Client: A lysine stands out at this site, on a target loop just after a pair of glutamines. The target is UniProt Q9LSS7: MGNTSDDDKILSYEDVVLRRSDLDILNGPIFLNDRVIEFYLSFLSTVHSSTTISLIPPSIAFWISNCPDTEYLKDFMKPLNLRDKDLLILPVNDNSNVEVAEGGLHWSLLVYYKEANTFVHHDSYMGVNRWSAKQLFKAVSPFVSNGDASYKECTDTPQQKNGYDCGVFLLATARVICEWFSSGGMKNRDELWFANVKETVPDLVNHLREEILALIKKLMSESVSK

The starting binder is an antibody Fv: VH: QVQLQESGPGLVKPSQTLSLTCSFSGFSLSTSGVGVGWIRQPSGKGLEWLAYIYWDDDKSYNPSLKSRLTISKDTSKNQVSLKITSVTAADTAVYFCARYPASTFDYWGQGTLVTVSS VL: DIQMTQSTSSLSASVGDRVTITCRASQGISNYLSWYQQKPGKAVKLLIYYASTLESGVPSRFSGSGSGTDYTLTISSLQQEDFATYFCQQSYSTPYTFGQGTKLEIK

Consultant: That is Lys161, numbering each chain sequentially. Binder residues carry a VH or VL label, and unlabelled ones belong to the target. Every structure and binding outcome here is computed rather than measured. The starting design, our first baseline, has no reliable modelled position on the target.

Client: Is it correct to say that VH V34M + VL T53S + VL E55Q outperforms the baseline?

Consultant: No, it is predicted to underperform, with some doubt. These edits lengthen a hydrophobic side chain in CDR-H1 and remove a methyl group and a charge from CDR-L2. Neither design docks convincingly, so contacts cannot explain the result.

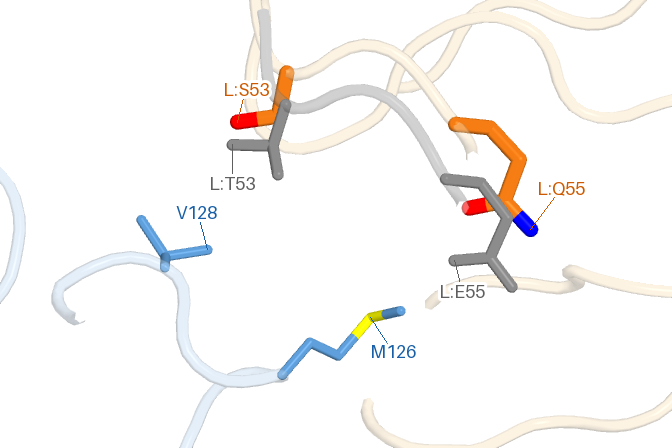
VL T53S + VL E55Q with target Met126 and Val128, showing old side chains in gray, new ones in orange and target residues in blue. These views use one predicted model apiece and draw its polar contacts as dashes; some don't hold up in repeat predictions, and the text doesn't count them.

Client: Pick the word for VH G33D + VL N31S + VL Y50W + VL Y92H: stronger or weaker?

Consultant: Probably weaker, by prediction. CDR-H1 gains an acid, CDR-L1 gets a smaller polar residue, and tyrosines in CDR-L2 and CDR-L3 give way to other rings. There is still no dependable interface to interpret.

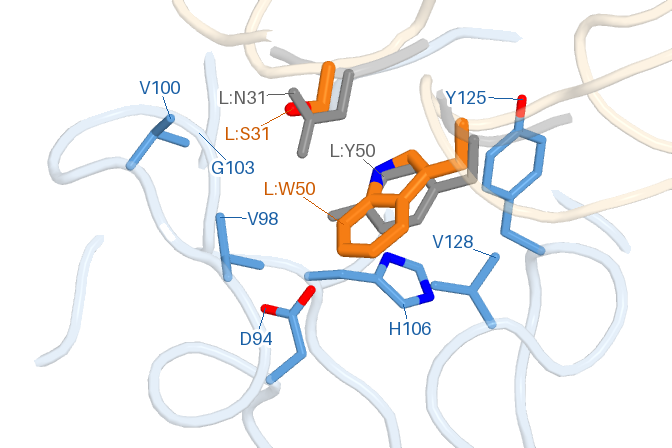
VL Y50W + VL N31S, with target residues including Asp94, Gly103, Tyr125 and Val128.

Client: I wonder whether VH G35S + VL T53S + VL E55Q makes a weaker binder.

Consultant: Yes, the prediction is that it probably does. The same CDR-L2 pair now accompanies a small hydroxyl side chain in CDR-H1. Placement remains uncertain, and without a variant carrying the pair alone, we cannot blame it.

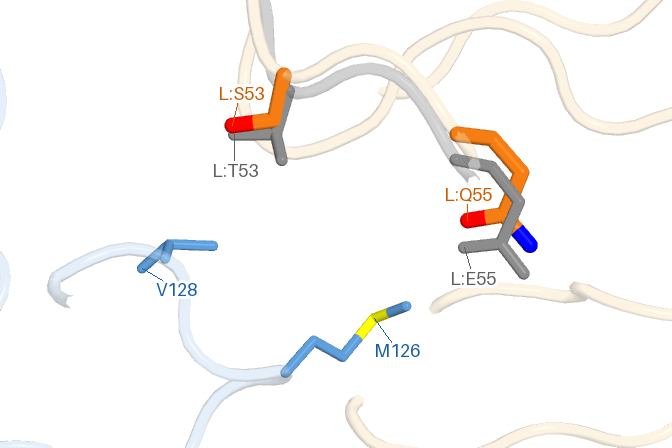
VL T53S + VL E55Q, with target Met126 and Val128.

Client: Does VL S30W + VL S34W + VL Y50R + VL T53E give better affinity than the baseline has?

Consultant: No, predicted affinity is probably poorer. Bulky tryptophans in CDR-L1 and opposite charges in CDR-L2 yield no trustworthy contacts. The starting design remains the baseline.

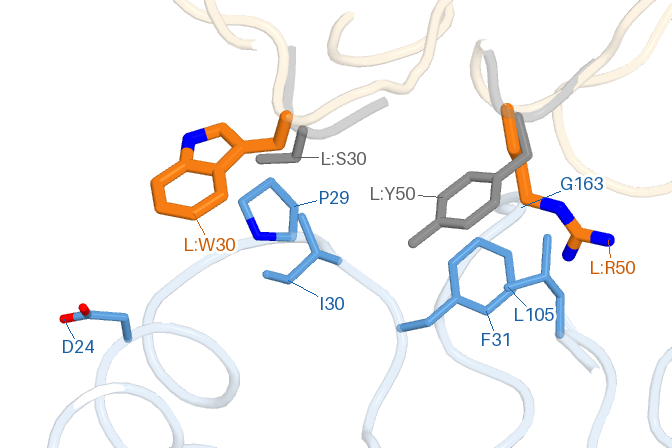
VL Y50R + VL S30W, with the old binder laid onto the new pose and target residues including Asp24, Pro29, Phe31 and Leu105.

Client: Is VL G28R + VL S30T + VL T53Y + VL E55Q likely to hurt the interaction?

Consultant: No, it is predicted to help greatly, and this variant becomes the baseline. The Fv now takes a definite position. In CDR-L1, VL Thr30 rests against target Phe31, while VL Arg28 grazes Gly103. In CDR-L2, VL Tyr53 lies against Val128 and hydrogen-bonds to its backbone, and VL Gln55 makes no lasting contact.

Threonine's methyl group and tyrosine's ring plausibly suit those hydrophobic partners, but the edits arrive together, so none earns individual credit.

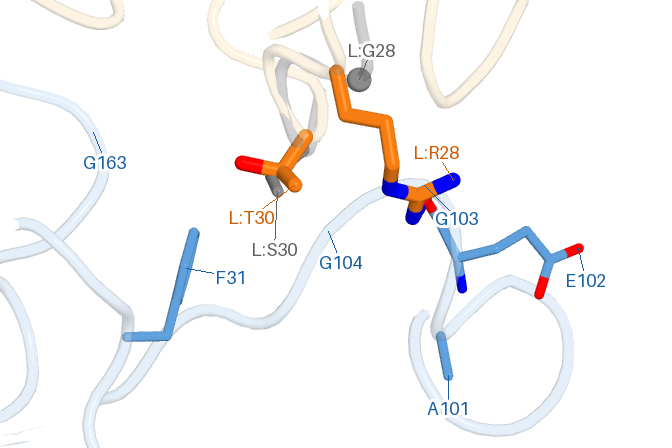
VL S30T + VL G28R, with target residues including Phe31, Glu102 and Gly103.

Client: Would it be correct to say that VH Y100W + VL Y53S beats this baseline?

Consultant: No, it is predicted to underperform. VL Ser53 only brushes Val128 and loses the backbone hydrogen bond. In CDR-H3, VH Trp100 sits against Lys161, as the tyrosine does. However, VH Tyr52 and VH Ser103 lose their packing on that lysine, and the latter loses its hydrogen bond to Tyr125.

New contacts from VH Ser32 to Asp156 and Lys198 apparently fail to compensate. The larger ring may disturb its neighbours, though either edit could carry the cost.

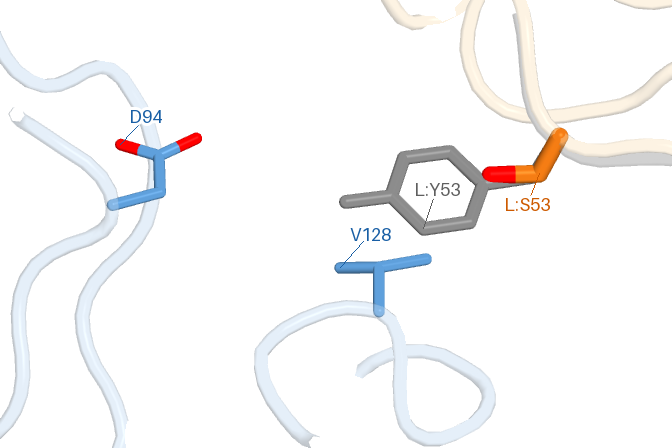
VL Y53S, with target Asp94 and Val128.

Client: Stronger or weaker for VL N31A + VL Y92L?

Consultant: Far weaker, as modelled. In CDR-L3, VL Tyr92 lies against Gly163 and Tyr164 and hydrogen-bonds to the backbone of Pro29. Leucine keeps the Gly163 contacts, including a bond between backbones, but loses Tyr164 and Pro29, presumably for lack of a ring and hydroxyl. VL position 31 merely trades a faint touch on Gly104 for one on Glu102.

Elsewhere, VH Asp56 gains a salt bridge to Lys161, but VH Tyr52 and VH Tyr100 come off that lysine, and VH Trp55 leaves Lys198.

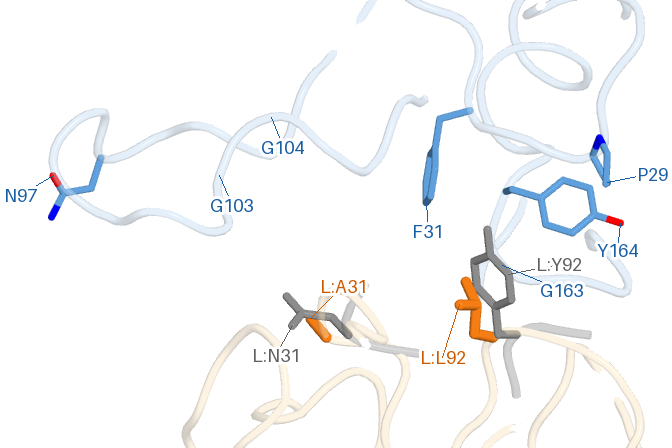
VL Y92L + VL N31A, with target residues including Pro29, Gly104, Gly163 and Tyr164.

Client: Can you tell me if VH S103N + VL Y53S weakens binding?

Consultant: Yes, predicted binding is far weaker. In CDR-H3, VH Asn103 keeps serine's hydrogen bond to Tyr125 and its contact with Lys161, while adding packing on Tyr125 and a bond to the Asn162 backbone. VL Asn31 and VL Tyr50 gain bonds to Gly104 and Asp94, respectively.

Yet VL Ser91 loses its bond to Tyr125, VH Ala102 leaves Met126, and VL Ser53 gives up most of the hold on Val128. Perhaps the larger amide makes its contacts at its neighbours' expense.

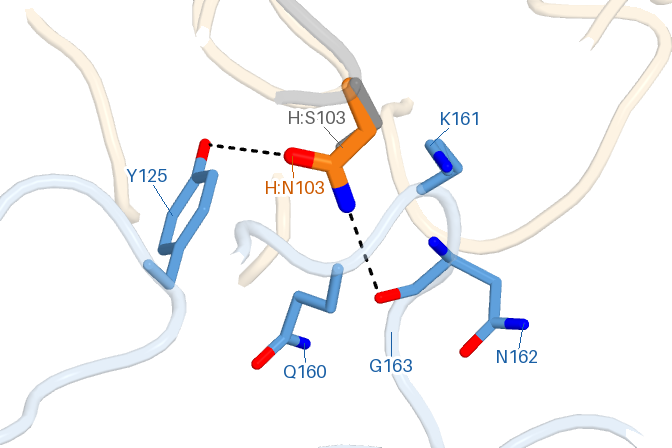
VH S103N, with target residues including Tyr125, Lys161 and Asn162.

Client: Does VL N31K + VL Y53S improve affinity over the baseline?

Consultant: Yes, predicted affinity is slightly better, and both edits enter the baseline. VL Asn31 skims Gly104, whereas the lysine has no regular partner. VL Ser53 again loses the bond to Val128, and VL Tyr50 gains one to Asp94.

That exchange does not clearly explain the gain. It does suggest that VL Tyr53 is dispensable, which casts suspicion on the VH edits previously paired with VL Y53S.

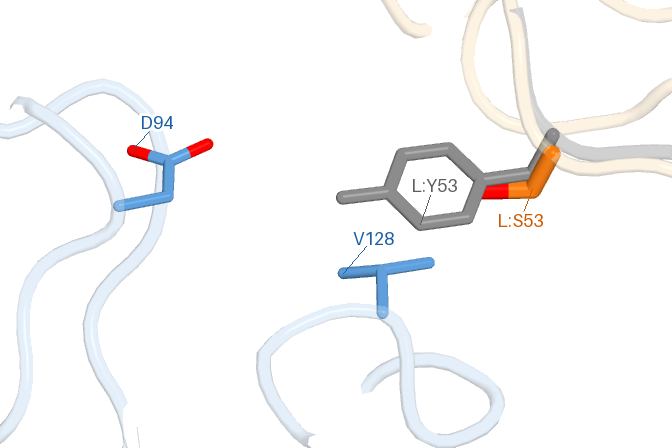
VL Y53S, with target Asp94 and Val128.

Client: Is it fair to say that VH Y54F + VL K31N outperforms the baseline?

Consultant: No, it underperforms in the prediction. In CDR-H2, VH Phe54 meets Lys161 just as tyrosine does, and the restored VL Asn31 adds contact with Leu105. The missing hydroxyl or the lost charge might matter, but these contacts do not account for the decline.

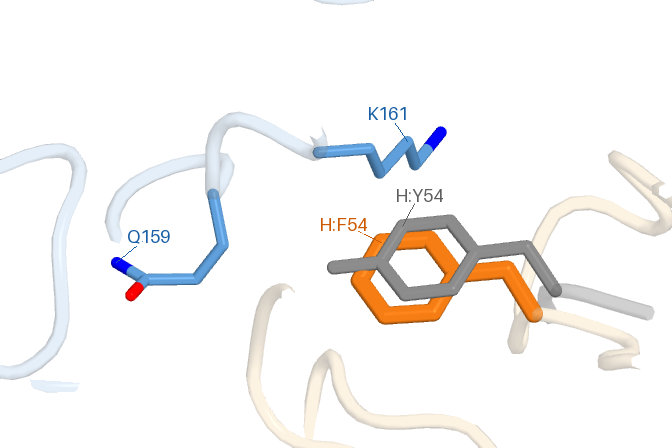
VH Y54F, with target Gln159 and Lys161.

Client: Which word fits VH Y52D + VH Y54Q + VL T30V + VL S91H, stronger or weaker?

Consultant: Weaker, by a large predicted margin, and the Fv no longer has a credible placement. In the baseline, both VH tyrosines press against Lys161, VL Ser91 hydrogen-bonds to Tyr125, and VL Thr30 lightly touches Glu102, Leu105 and Gly163. Stripping rings from around the lysine, or crowding Tyr125 with histidine, could each be responsible.

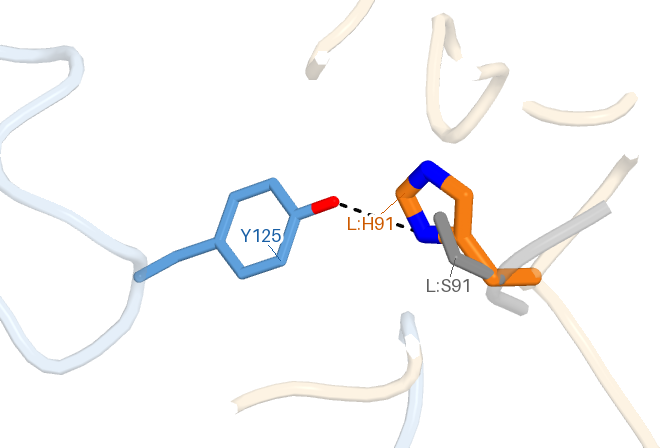
VL S91H, with target Tyr125.

Client: I wonder if VL K31N + VL T94D makes this a weaker binder.

Consultant: Yes, it is expected to be far weaker. VL Asn31 only just reaches Gly104, and VL position 94, in CDR-L3, has no persistent contact as either threonine or aspartate.

The main shifts lie elsewhere. VH Tyr52 and VH Tyr100 lose Lys161, although VH Trp55 gains it. VH Thr31 loses a bond to Lys198, while VH Ser32 picks up Pro158 and Lys198. The added acid may unsettle the lysine's surroundings indirectly.

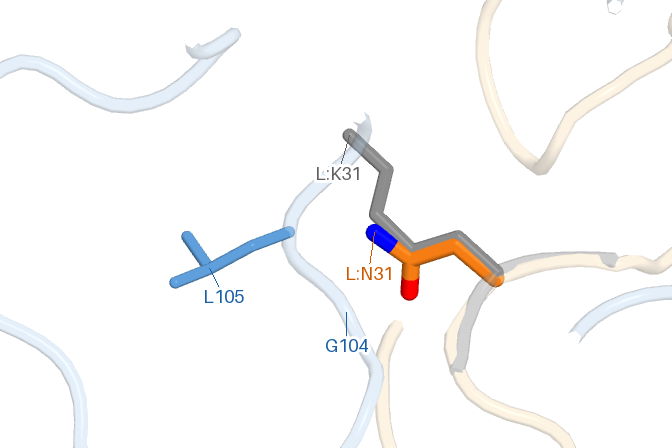
VL K31N, with target Gly104 and Leu105.

Client: Does VH S32N + VH G33S + VL K31N + VL S93N give better affinity?

Consultant: Yes, computed affinity is slightly better, making this the baseline. In CDR-H1, VH Ser33 hydrogen-bonds to Asp156 where glycine has no stable contact, and a hydroxyl is a natural partner for a carboxylate. VH Asn32, like the serine it replaces, has no steady partner. VL Asn31 grazes Leu105, and VL Asn93 adds a light touch on Asn162 to that on Tyr164.

The VH Ala102 backbone gains a bond to Tyr125, and that residue also meets Gln159, while VL Tyr50 loses its bond to Asp94. VH G33S is a plausible contributor, but it is never tested alone.

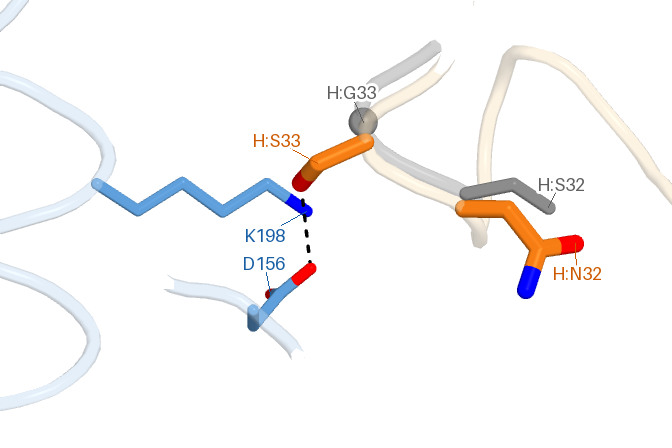
VH G33S + VH S32N, with target Asp156 and Lys198.

Client: Is VL Y49F + VL Y96Q likely to harm the interaction?

Consultant: Yes, the predicted harm is large. VL Phe49, in the framework, preserves tyrosine's packing against Met126 and Val128. In CDR-L3, VL Tyr96 hydrogen-bonds to the Lys161 backbone, whereas glutamine scarcely reaches that residue. VH Tyr100 also loses Lys161, and VH Ala102 loses its Tyr125 bond and Gln159 contact.

Gains, including a VH Asp56 salt bridge to Lys161, seem insufficient. The contacts point toward VL Y96Q without proving it responsible.

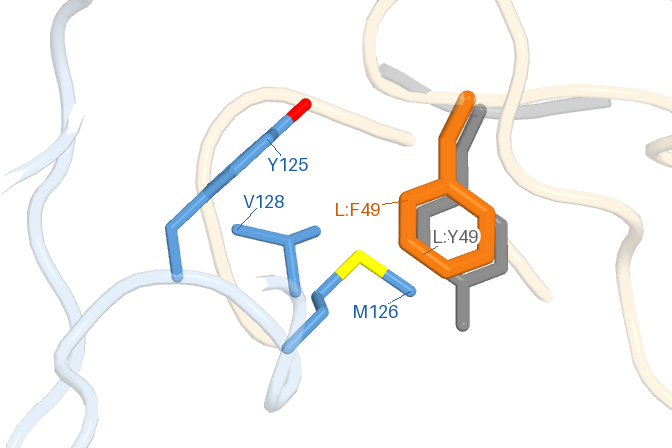
VL Y49F, with target Tyr125, Met126 and Val128.

Client: Which design comes out best overall?

Consultant: The one carrying VH S32N + VH G33S + VL G28R + VL S30T + VL T53S + VL E55Q + VL S93N relative to the start. It is predicted to bind far better than the start, with a confidently modelled interface: VH: QVQLQESGPGLVKPSQTLSLTCSFSGFSLSTNSVGVGWIRQPSGKGLEWLAYIYWDDDKSYNPSLKSRLTISKDTSKNQVSLKITSVTAADTAVYFCARYPASTFDYWGQGTLVTVSS VL: DIQMTQSTSSLSASVGDRVTITCRASQRITNYLSWYQQKPGKAVKLLIYYASSLQSGVPSRFSGSGSGTDYTLTISSLQQEDFATYFCQQSYNTPYTFGQGTKLEIK

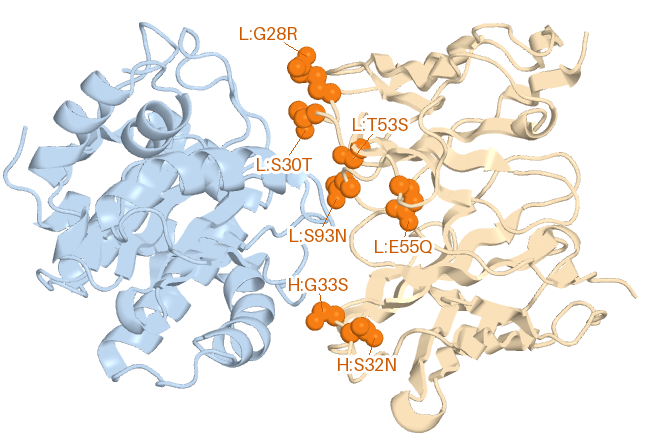
The whole final complex, with the target pale blue, the binder pale orange and side chains that differ from the start as orange spheres.

Client: What does this target want from a binder?

Consultant: The predictions favor tyrosines around Lys161. VH Tyr52, VH Tyr54 and VH Tyr100 lie against it, VL Tyr96 bonds to its backbone, and VH Asp58 supplies a salt bridge. At Tyr125, they favor small hydrogen-bonding partners: VH Ser103, VL Ser91 and the VH Ala102 backbone.

Around that core, CDR-H3 and VL Tyr49 cover Met126, while VL Tyr49 and VL Tyr50 cover Val128. The aromatic VL Tyr32 and VL Tyr92 hold the loop around Gly163, VH Trp55 meets Lys198, and VH Ser33 offers Asp156 a hydroxyl.

Although every comparison involves combined edits, the predictions argue against replacing the tyrosines that grip the Lys161 loop, enlarging the serines beside Tyr125, or placing an acid at VL position 94. They favor keeping the aromatic packing around Lys161 over trading it for another salt bridge.